A binder for this site on a DUF3052 family protein from Actinomycetes faced a mixed chemical problem: on a largely helical surface, nonpolar side chains that favor burial lay beside charged ones that are costly to take out of water. None of the nanobodies described here was made or assayed; their structures and binding effects were all predicted.

Target sequence: MVAFHREYARLAGEAAGLVEDLADHAALWIAWPRRAAGHVSDITENGLREVFLPLGVVDVKVAALGEDWSGLKFVRRKENRTENRKENRTENQKEKRRS

Starting nanobody: EVQLVESGGGLVQPGGSLRLSCAASGFTISNYFVAWYRQAPGKGRELVAGIQTSGSTVYADSVKGRFTISRDNAKNTLYLQMNSLRPEDTAVYYCAALRLYSGGSSYTLHWGQGTLVTVSS

Co-folded model of the target and the binder:
Amino acid sequence: MVAFHREYARLAGEAAGLVEDLADHAALWIAWPRRAAGHVSDITENGLREVFLPLGVVDVKVAALGEDWSGLKFVRRKENRTENRKENRTENQKEKRRS
Amino acid sequence: EVQLVESGGGLVQPGGSLRLSCAASGFTISNYFVAWYRQAPGKGRELVAGIQTSGSTVYADSVKGRFTISRDNAKNTLYLQMNSLRPEDTAVYYCAALRLYSGGSSYTLHWGQGTLVTVSS
Repeated sequence: MVAFHREYARLAGEAAGLVEDLADHAALWIAWPRRAAGHVSDITENGLREVFLPLGVVDVKVAALGEDWSGLKFVRRKENRTENRKENRTENQKEKRRS
Repeated sequence: EVQLVESGGGLVQPGGSLRLSCAASGFTISNYFVAWYRQAPGKGRELVAGIQTSGSTVYADSVKGRFTISRDNAKNTLYLQMNSLRPEDTAVYYCAALRLYSGGSSYTLHWGQGTLVTVSS
């Protein structure tokens, strides 16, 4: 699955649906305008991580997708796959202590 | 100990306004990407608005022009002003803080417990 985005705001609104529709073993490529080609966008590589990492996927590859696009490949984390679904522990559980 | 505590949710009529607060402790929010996510019943969590470590703000298209994210670094608190509320804004709203390390190859992610916003006539 490849999704092309130019604006962070539209990406942020669509990201949950893209992740929900992602098959457990499939990849989601997010493409954004390539700065090396002179394009301007408010999307950055780390901006994509900001949007997608909290949704239970991880990035595994960065690549140019032709001359005009950069791409970041996301896959579903093993623990978030349907066959291995578990209750997500938030990072807040690191802080739980018996007082 | 890291905590994020949301407040300000409630029941409001369409067209109304609410202001959400997220008080952070155990870390300094200015060093993090801080954001509001929301989760409607039967749906995944979606990004609503965020403040990048650079200070730049970002918004989902569905809320742009209606919602305003801000922070008060002295109070270590993140805010979401929600205006012109619609029934489709009904969700549990979560505060999140994300810090990327090593060029993004590792990260720390903290979540609050959530606050319910219901927009209904």

In the starting model, the nanobody's three binding loops (CDR1, CDR2 and CDR3) converged on target Glu50, while its framework reached target Ala12, Pro54 and Leu55, among others. This design served as the current lead until a variant surpassed it.

The first variant had aspartate in place of Leu109, a binder CDR3 residue that rested against target Pro54. The predicted affinity conferred by aspartate trailed that of the current lead. No reliable binding arrangement emerged, but a charged group was probably a poor partner for the nonpolar proline ring.

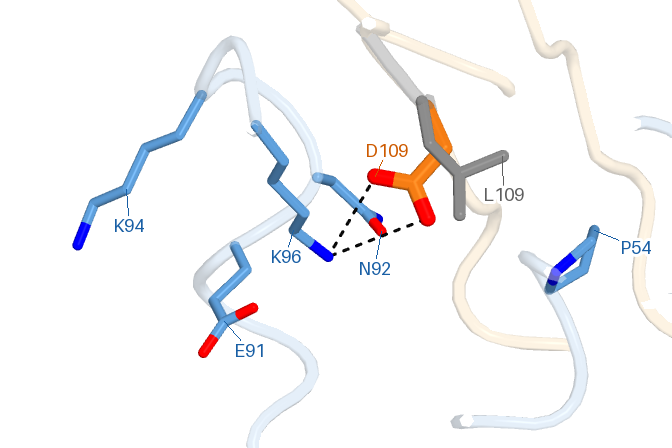
Aspartate (orange) in place of binder Leu109 (gray), with target residues including Pro54, Glu91 and Asn92 (blue). Only one of the repeated predictions is pictured each time, with dashes for its possible hydrogen bonds; the text follows the consensus of the predictions, so the two can differ.

Next came aspartate in place of Ser54, a binder CDR2 residue with no consistent target contact. With this substitution, modelled binding was about the same as for the current lead. The aspartate found no partner either, which may explain why the charge mattered little, and serine was retained.

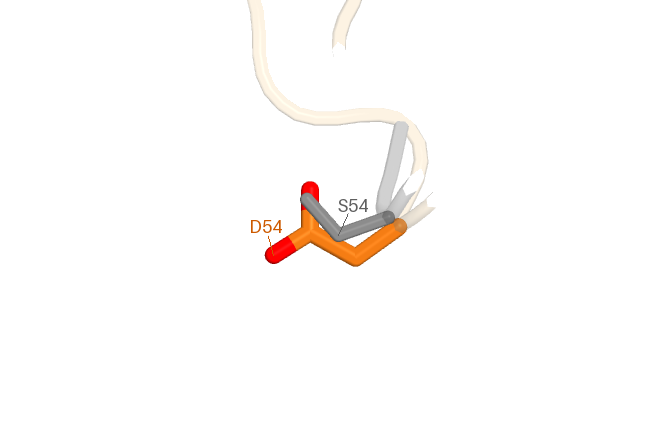
Aspartate in place of binder Ser54, with no target residue near enough to draw.

Alanine in place of Gln52 removed a binder CDR2 amide that hydrogen-bonded to target Glu50. The substitution was predicted to be a wash and was not kept. The binder shifted on the target, and alanine only grazed Glu50. The hydrogen bond was apparently worth little, or the shift made up for its loss.

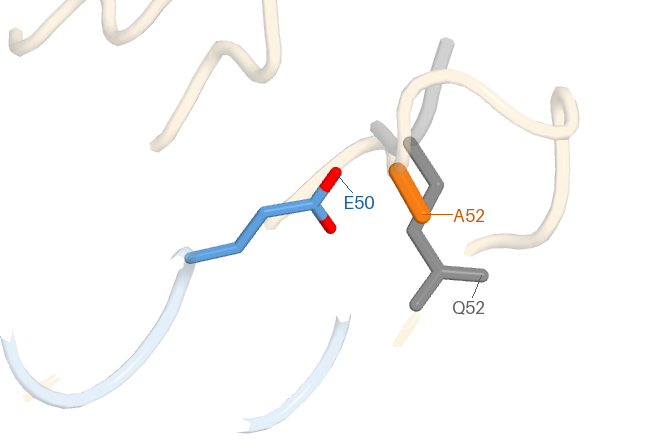
Alanine in place of binder Gln52 near target Glu50, with the old binder laid onto the new pose.

Another variant combined leucine in place of Phe33, in the binder's CDR1, with serine in place of Gln52. Both original residues met target Glu50, the ring by packing and the amide by hydrogen bonding. Carrying the pair, the binder was predicted to bind worse than the current lead. Its placement became uncertain; shrinking both neighbors of Glu50 may have loosened the fit, though neither could be blamed alone.

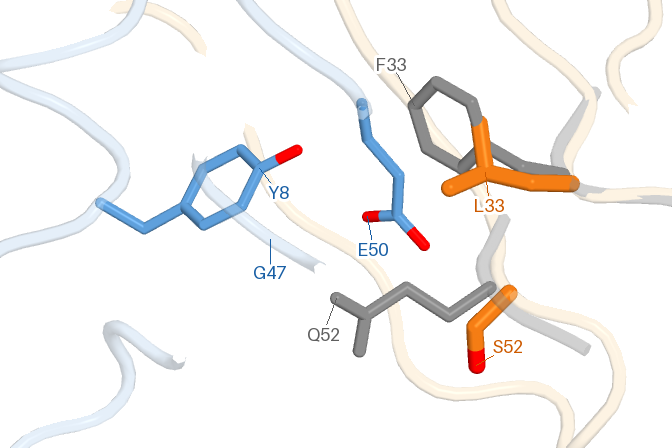
Leucine and serine in place of binder Phe33 and Gln52, overlaid on the earlier pose, with target Tyr8, Gly47 and Glu50.

Tyrosine in place of Asn31 enlarged a binder CDR1 residue that had no lasting contact with the target. The computed affinity conferred by tyrosine roughly equaled that of the current lead, which stood. The ring also failed to engage the target, so its extra surface presumably went unused.

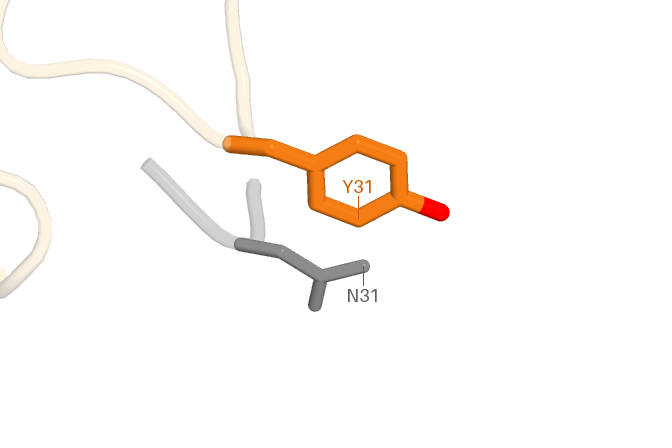
Tyrosine in place of binder Asn31, with no target residue in drawing range.

Alanine in place of Leu109 trimmed the binder side chain lying against target Pro54 to a methyl group. With alanine there, predicted binding was weaker than for the current lead. The complex could not be modelled with confidence. Since alanine added no charge, the result suggested that leucine's nonpolar bulk itself mattered.

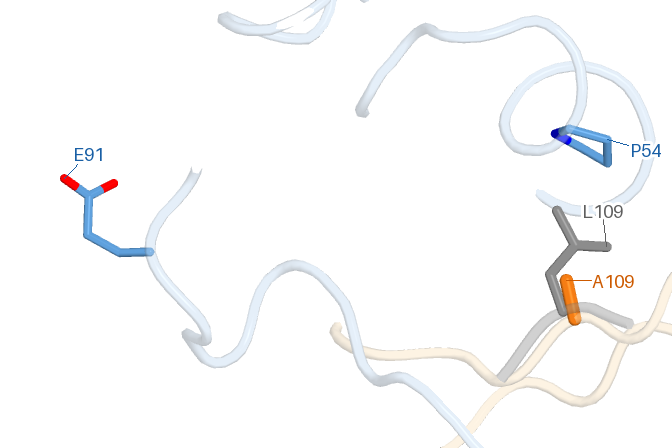
Alanine in place of binder Leu109, with target Pro54 and Glu91.

Asparagine in place of binder Leu109 offered target Pro54 a neutral, polar neighbor of roughly similar shape. This was predicted to be a setback. No dependable pose resulted, and together with aspartate and alanine, asparagine implied that the position needed both reach and hydrocarbon character.

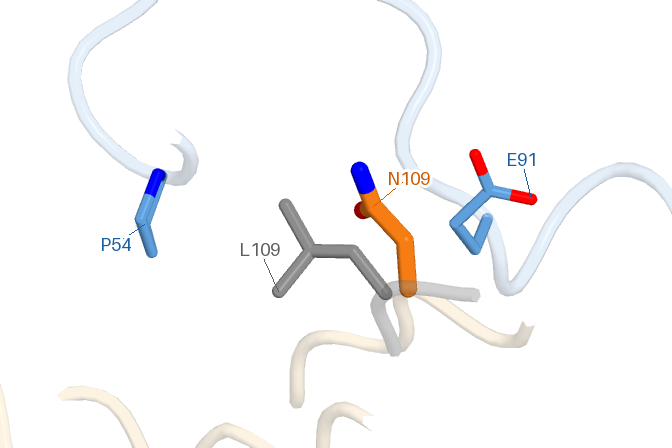
Asparagine in place of binder Leu109, overlaid on the earlier pose, with target Pro54 and Glu91.

Threonine in place of Val58, in the binder's CDR2, came with histidine in place of Leu100, in CDR3. The valine had touched target Tyr8, and the leucine target Asn46 and Arg49. Carrying both, the binder was expected to bind worse than the current lead. Its contacts could not be assigned. Each substitution made a packing residue more polar, and either might have been responsible.

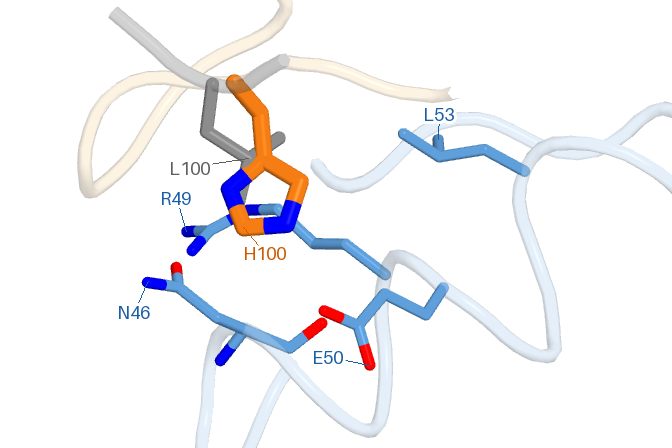
Histidine in place of binder Leu100, with target Asn46, Arg49, Glu50 and Leu53.

Isoleucine in place of Leu98 moved the branch point of a binder CDR3 side chain that leaned on target Glu50. The predicted affinity conferred by isoleucine about matched that of the current lead, so leucine stayed. Isoleucine reached target Leu53 and Pro54 as well as Glu50, but binder Gln52 lost its hydrogen bond to Glu50. The gain and loss may have canceled.

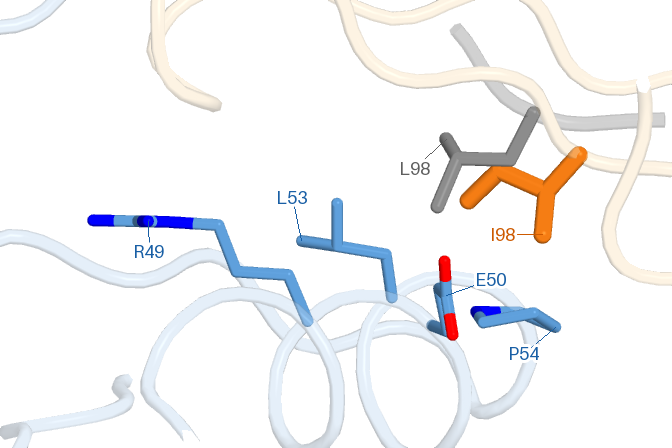
Isoleucine in place of binder Leu98, with target Arg49, Glu50, Leu53 and Pro54.

Methionine in place of Val34, in the binder's CDR1, was paired with asparagine in place of Ser56, in CDR2. Neither original residue touched the target consistently. With both substitutions, modelled binding was stronger than for the current lead, and this variant took over that role. The new residues made no regular target contact either, so the interface did not explain the gain, and neither could be credited alone.

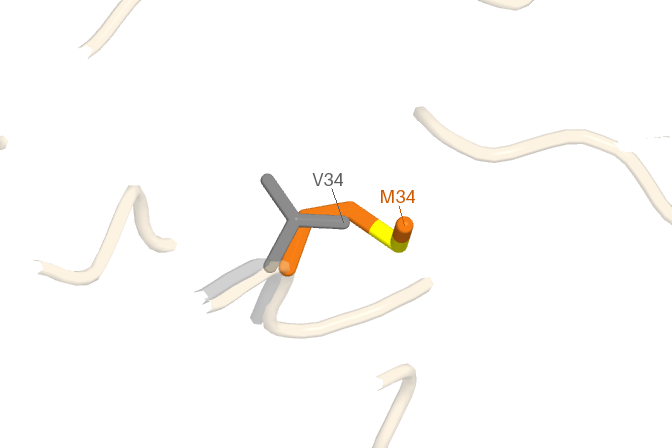
Methionine in place of binder Val34, with no target residue close enough to show.

On this new background, leucine in place of Gln52 made the binder's hydrogen-bond partner for target Glu50 nonpolar. The prediction marked it as a likely setback. The variant had no well-defined position on the target. Because alanine had been tolerated, the lost bond alone seemed an insufficient reason; a larger hydrocarbon may have screened the carboxylate from water without compensation.

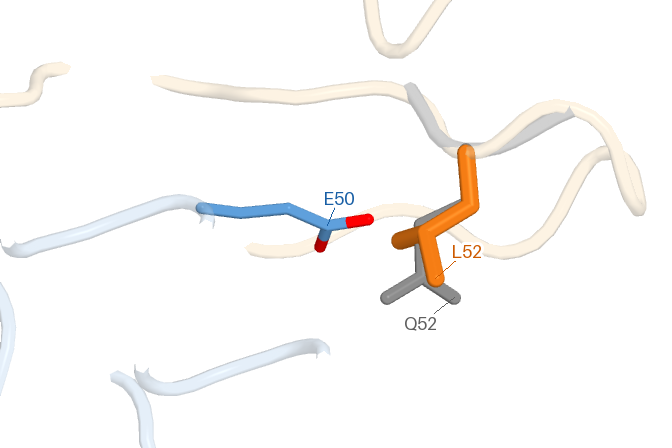
Leucine in place of binder Gln52, overlaid on the earlier pose, with target Glu50.

Tyrosine in place of Phe33 and glutamine in place of Leu98 added polar groups to two binder residues that pressed against target Glu50. Carrying them, the binder was predicted to bind far worse than the current lead. No trustworthy arrangement was found. Nonpolar packing along the glutamate's side chain may have been disrupted, though the two effects could not be separated.

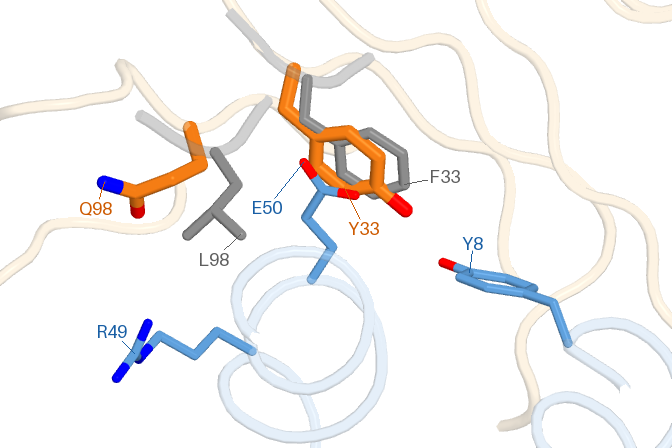
Tyrosine and glutamine in place of binder Phe33 and Leu98, overlaid on the earlier pose, with target Tyr8, Arg49 and Glu50.

Arginine in place of Ser105 altered a binder CDR3 position with no persistent target contact. The computed affinity conferred by arginine exceeded that of the current lead, and the substitution was carried forward. Arginine found no stable partner itself, although binder Gln52 now nestled against target Glu50. An indirect adjustment or longer-range electrostatics was possible, but the contacts did not settle the cause.

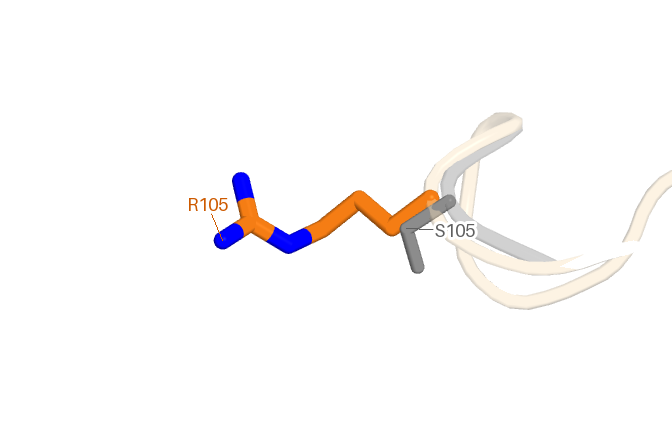
Arginine in place of binder Ser105, with no target residue near enough to draw.

Arginine in place of Gln52 followed, at the binder position that now both hydrogen-bonded to and lay against target Glu50. With this substitution, predicted binding was far stronger than for the current lead, and the variant replaced it. Arginine kept the packing and formed a salt bridge with Glu50, while binder Ala60 lost contact with target Ala12. Its long, positively charged side chain probably complemented the carboxylate as glutamine, alanine and leucine could not.

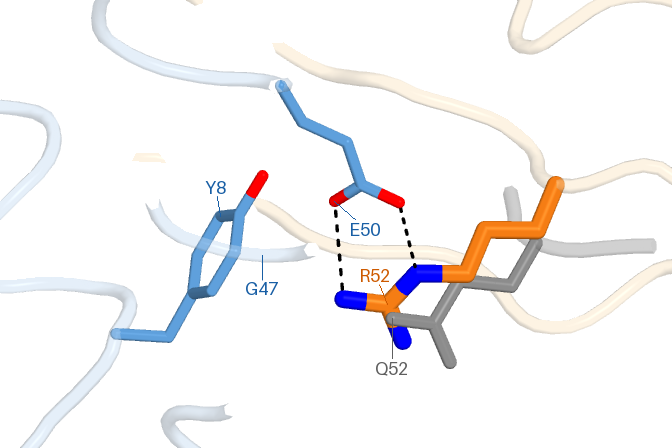
Arginine in place of binder Gln52, with target Tyr8, Gly47 and Glu50.

Tyrosine in place of Leu109 enlarged a binder residue that by now both covered target Pro54 and shared a backbone hydrogen bond with target Gln93. It was computed to be a setback. Tyrosine lost both interactions and merely brushed target Leu53, Arg77 and Glu95. The ring probably did not fit where leucine had, consistent with a preference for a medium-sized aliphatic group.

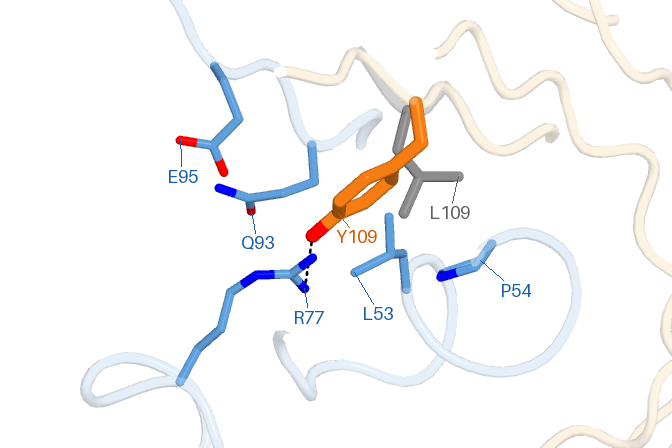
Tyrosine in place of binder Leu109, with target Leu53, Pro54, Arg77, Gln93 and Glu95.

Asparagine in place of binder Phe33 accompanied arginine in place of Tyr107, in CDR3. The phenylalanine had flanked target Glu50, while the tyrosine lay on target Leu53 and hydrogen-bonded to target Arg77. Carrying these substitutions, the binder was expected to bind far worse than the current lead. It could not be placed reliably. Losing either aromatic surface, or bringing positive charge near Arg77, could have contributed.

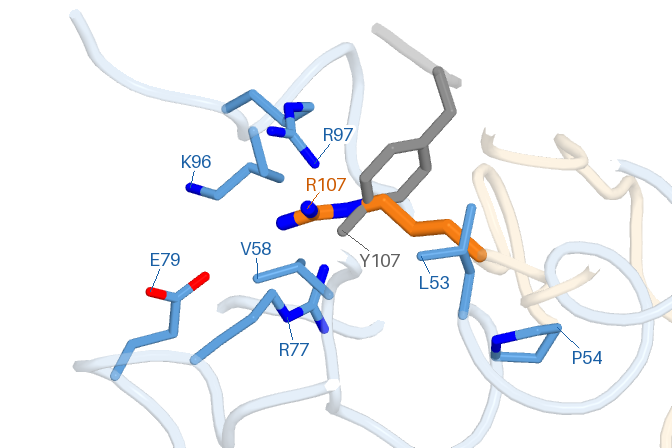
Arginine in place of binder Tyr107, overlaid on the earlier pose, with target residues including Leu53, Pro54 and Arg77.

Glycine in place of Ser102 removed a binder CDR3 side chain that had no sustained target contact. The modelled affinity conferred by glycine was about level with that of the current lead, which was kept. Glycine likewise stayed unengaged, and any added loop flexibility appeared to matter little.

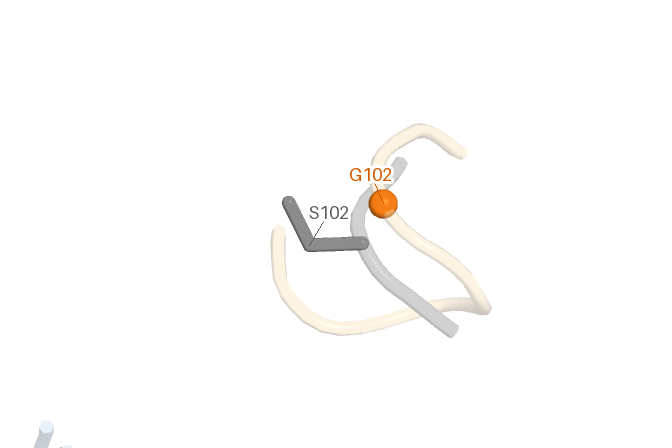
Glycine in place of binder Ser102, with no target residue in drawing range.

Phenylalanine in place of binder Arg52 was combined with isoleucine in place of Leu100. The arginine had paired with target Glu50, and the leucine had touched target Asn46 and Arg49. With both substitutions, predicted binding was far weaker than for the current lead. No clear binding geometry remained. Trading the salt bridge for a nonpolar ring was a plausible cause, but isoleucine's share was unknown.

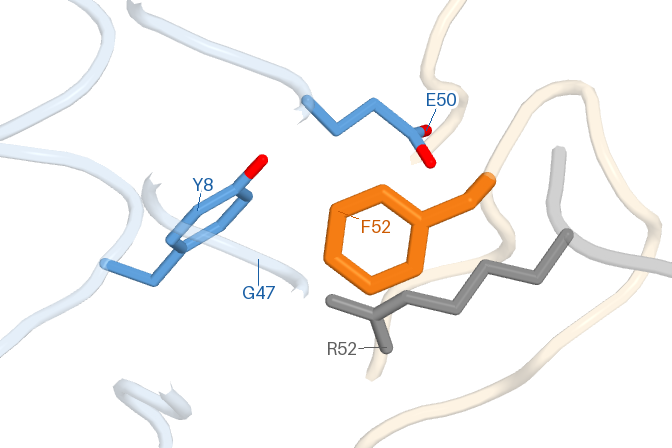
Phenylalanine in place of binder Arg52, with target Tyr8, Gly47 and Glu50.

Tryptophan in place of Val58 put a large ring at the binder CDR2 position adjoining target Tyr8. It was predicted to be a major setback. Tryptophan touched target Tyr8 and Ala12, but binder Leu47 lost contact with Tyr8, and binder Tyr37 and Asp61 lost hydrogen bonds to the backbones of target Val51 and Ala9, respectively. The added bulk probably pried neighboring parts of the interface apart.

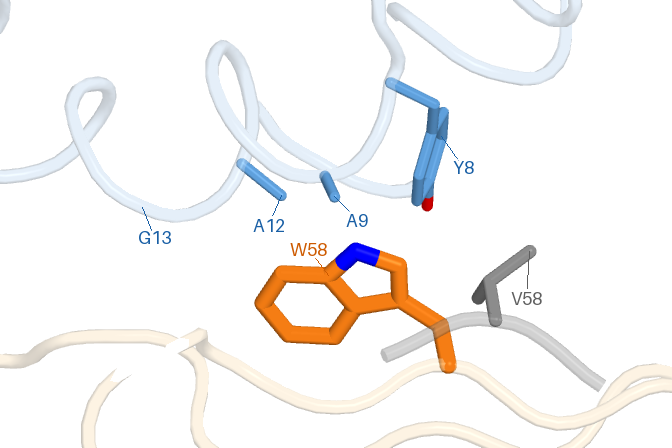
Tryptophan in place of binder Val58, with target Tyr8, Ala9, Ala12 and Gly13.

The best design overall carried methionine in place of Val34, arginine in place of Gln52, asparagine in place of Ser56 and arginine in place of Ser105. Its interface was modelled with confidence, and it was predicted to bind far better than the starting nanobody.

Final sequence: EVQLVESGGGLVQPGGSLRLSCAASGFTISNYFMAWYRQAPGKGRELVAGIRTSGNTVYADSVKGRFTISRDNAKNTLYLQMNSLRPEDTAVYYCAALRLYSGGRSYTLHWGQGTLVTVSS

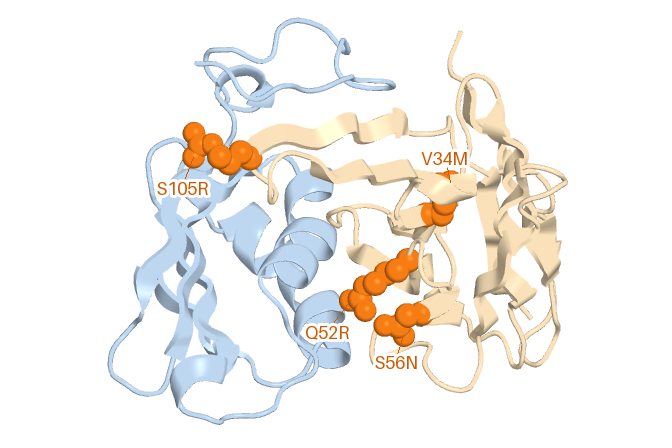
The whole final complex, with the target pale blue, the binder pale orange and side chains that differ from the start as orange spheres.

Above all, the predictions favored a binder that met target Glu50 with arginine at position 52, flanked by nonpolar Phe33 and leucine or isoleucine at 98. They favored leucine at binder position 109 against target Pro54, and compact valine at 58 against target Tyr8. Binder Tyr107, beside target Leu53 and Arg77, and Leu100, beside target Asn46 and Arg49, also seemed worth keeping, although they and Phe33 were changed only in pairs. Binder framework residues Tyr37, Leu47, Asp61 and Trp111 supplied further contacts but were never varied. Outside the direct contacts, the predictions favored Arg105 and the combination of Met34 and Asn56, for unclear reasons. They disfavored large nonpolar groups at binder position 52, small, polar or aromatic replacements at 109, tryptophan's bulk at 58, and paired substitutions that made the packing residues more polar.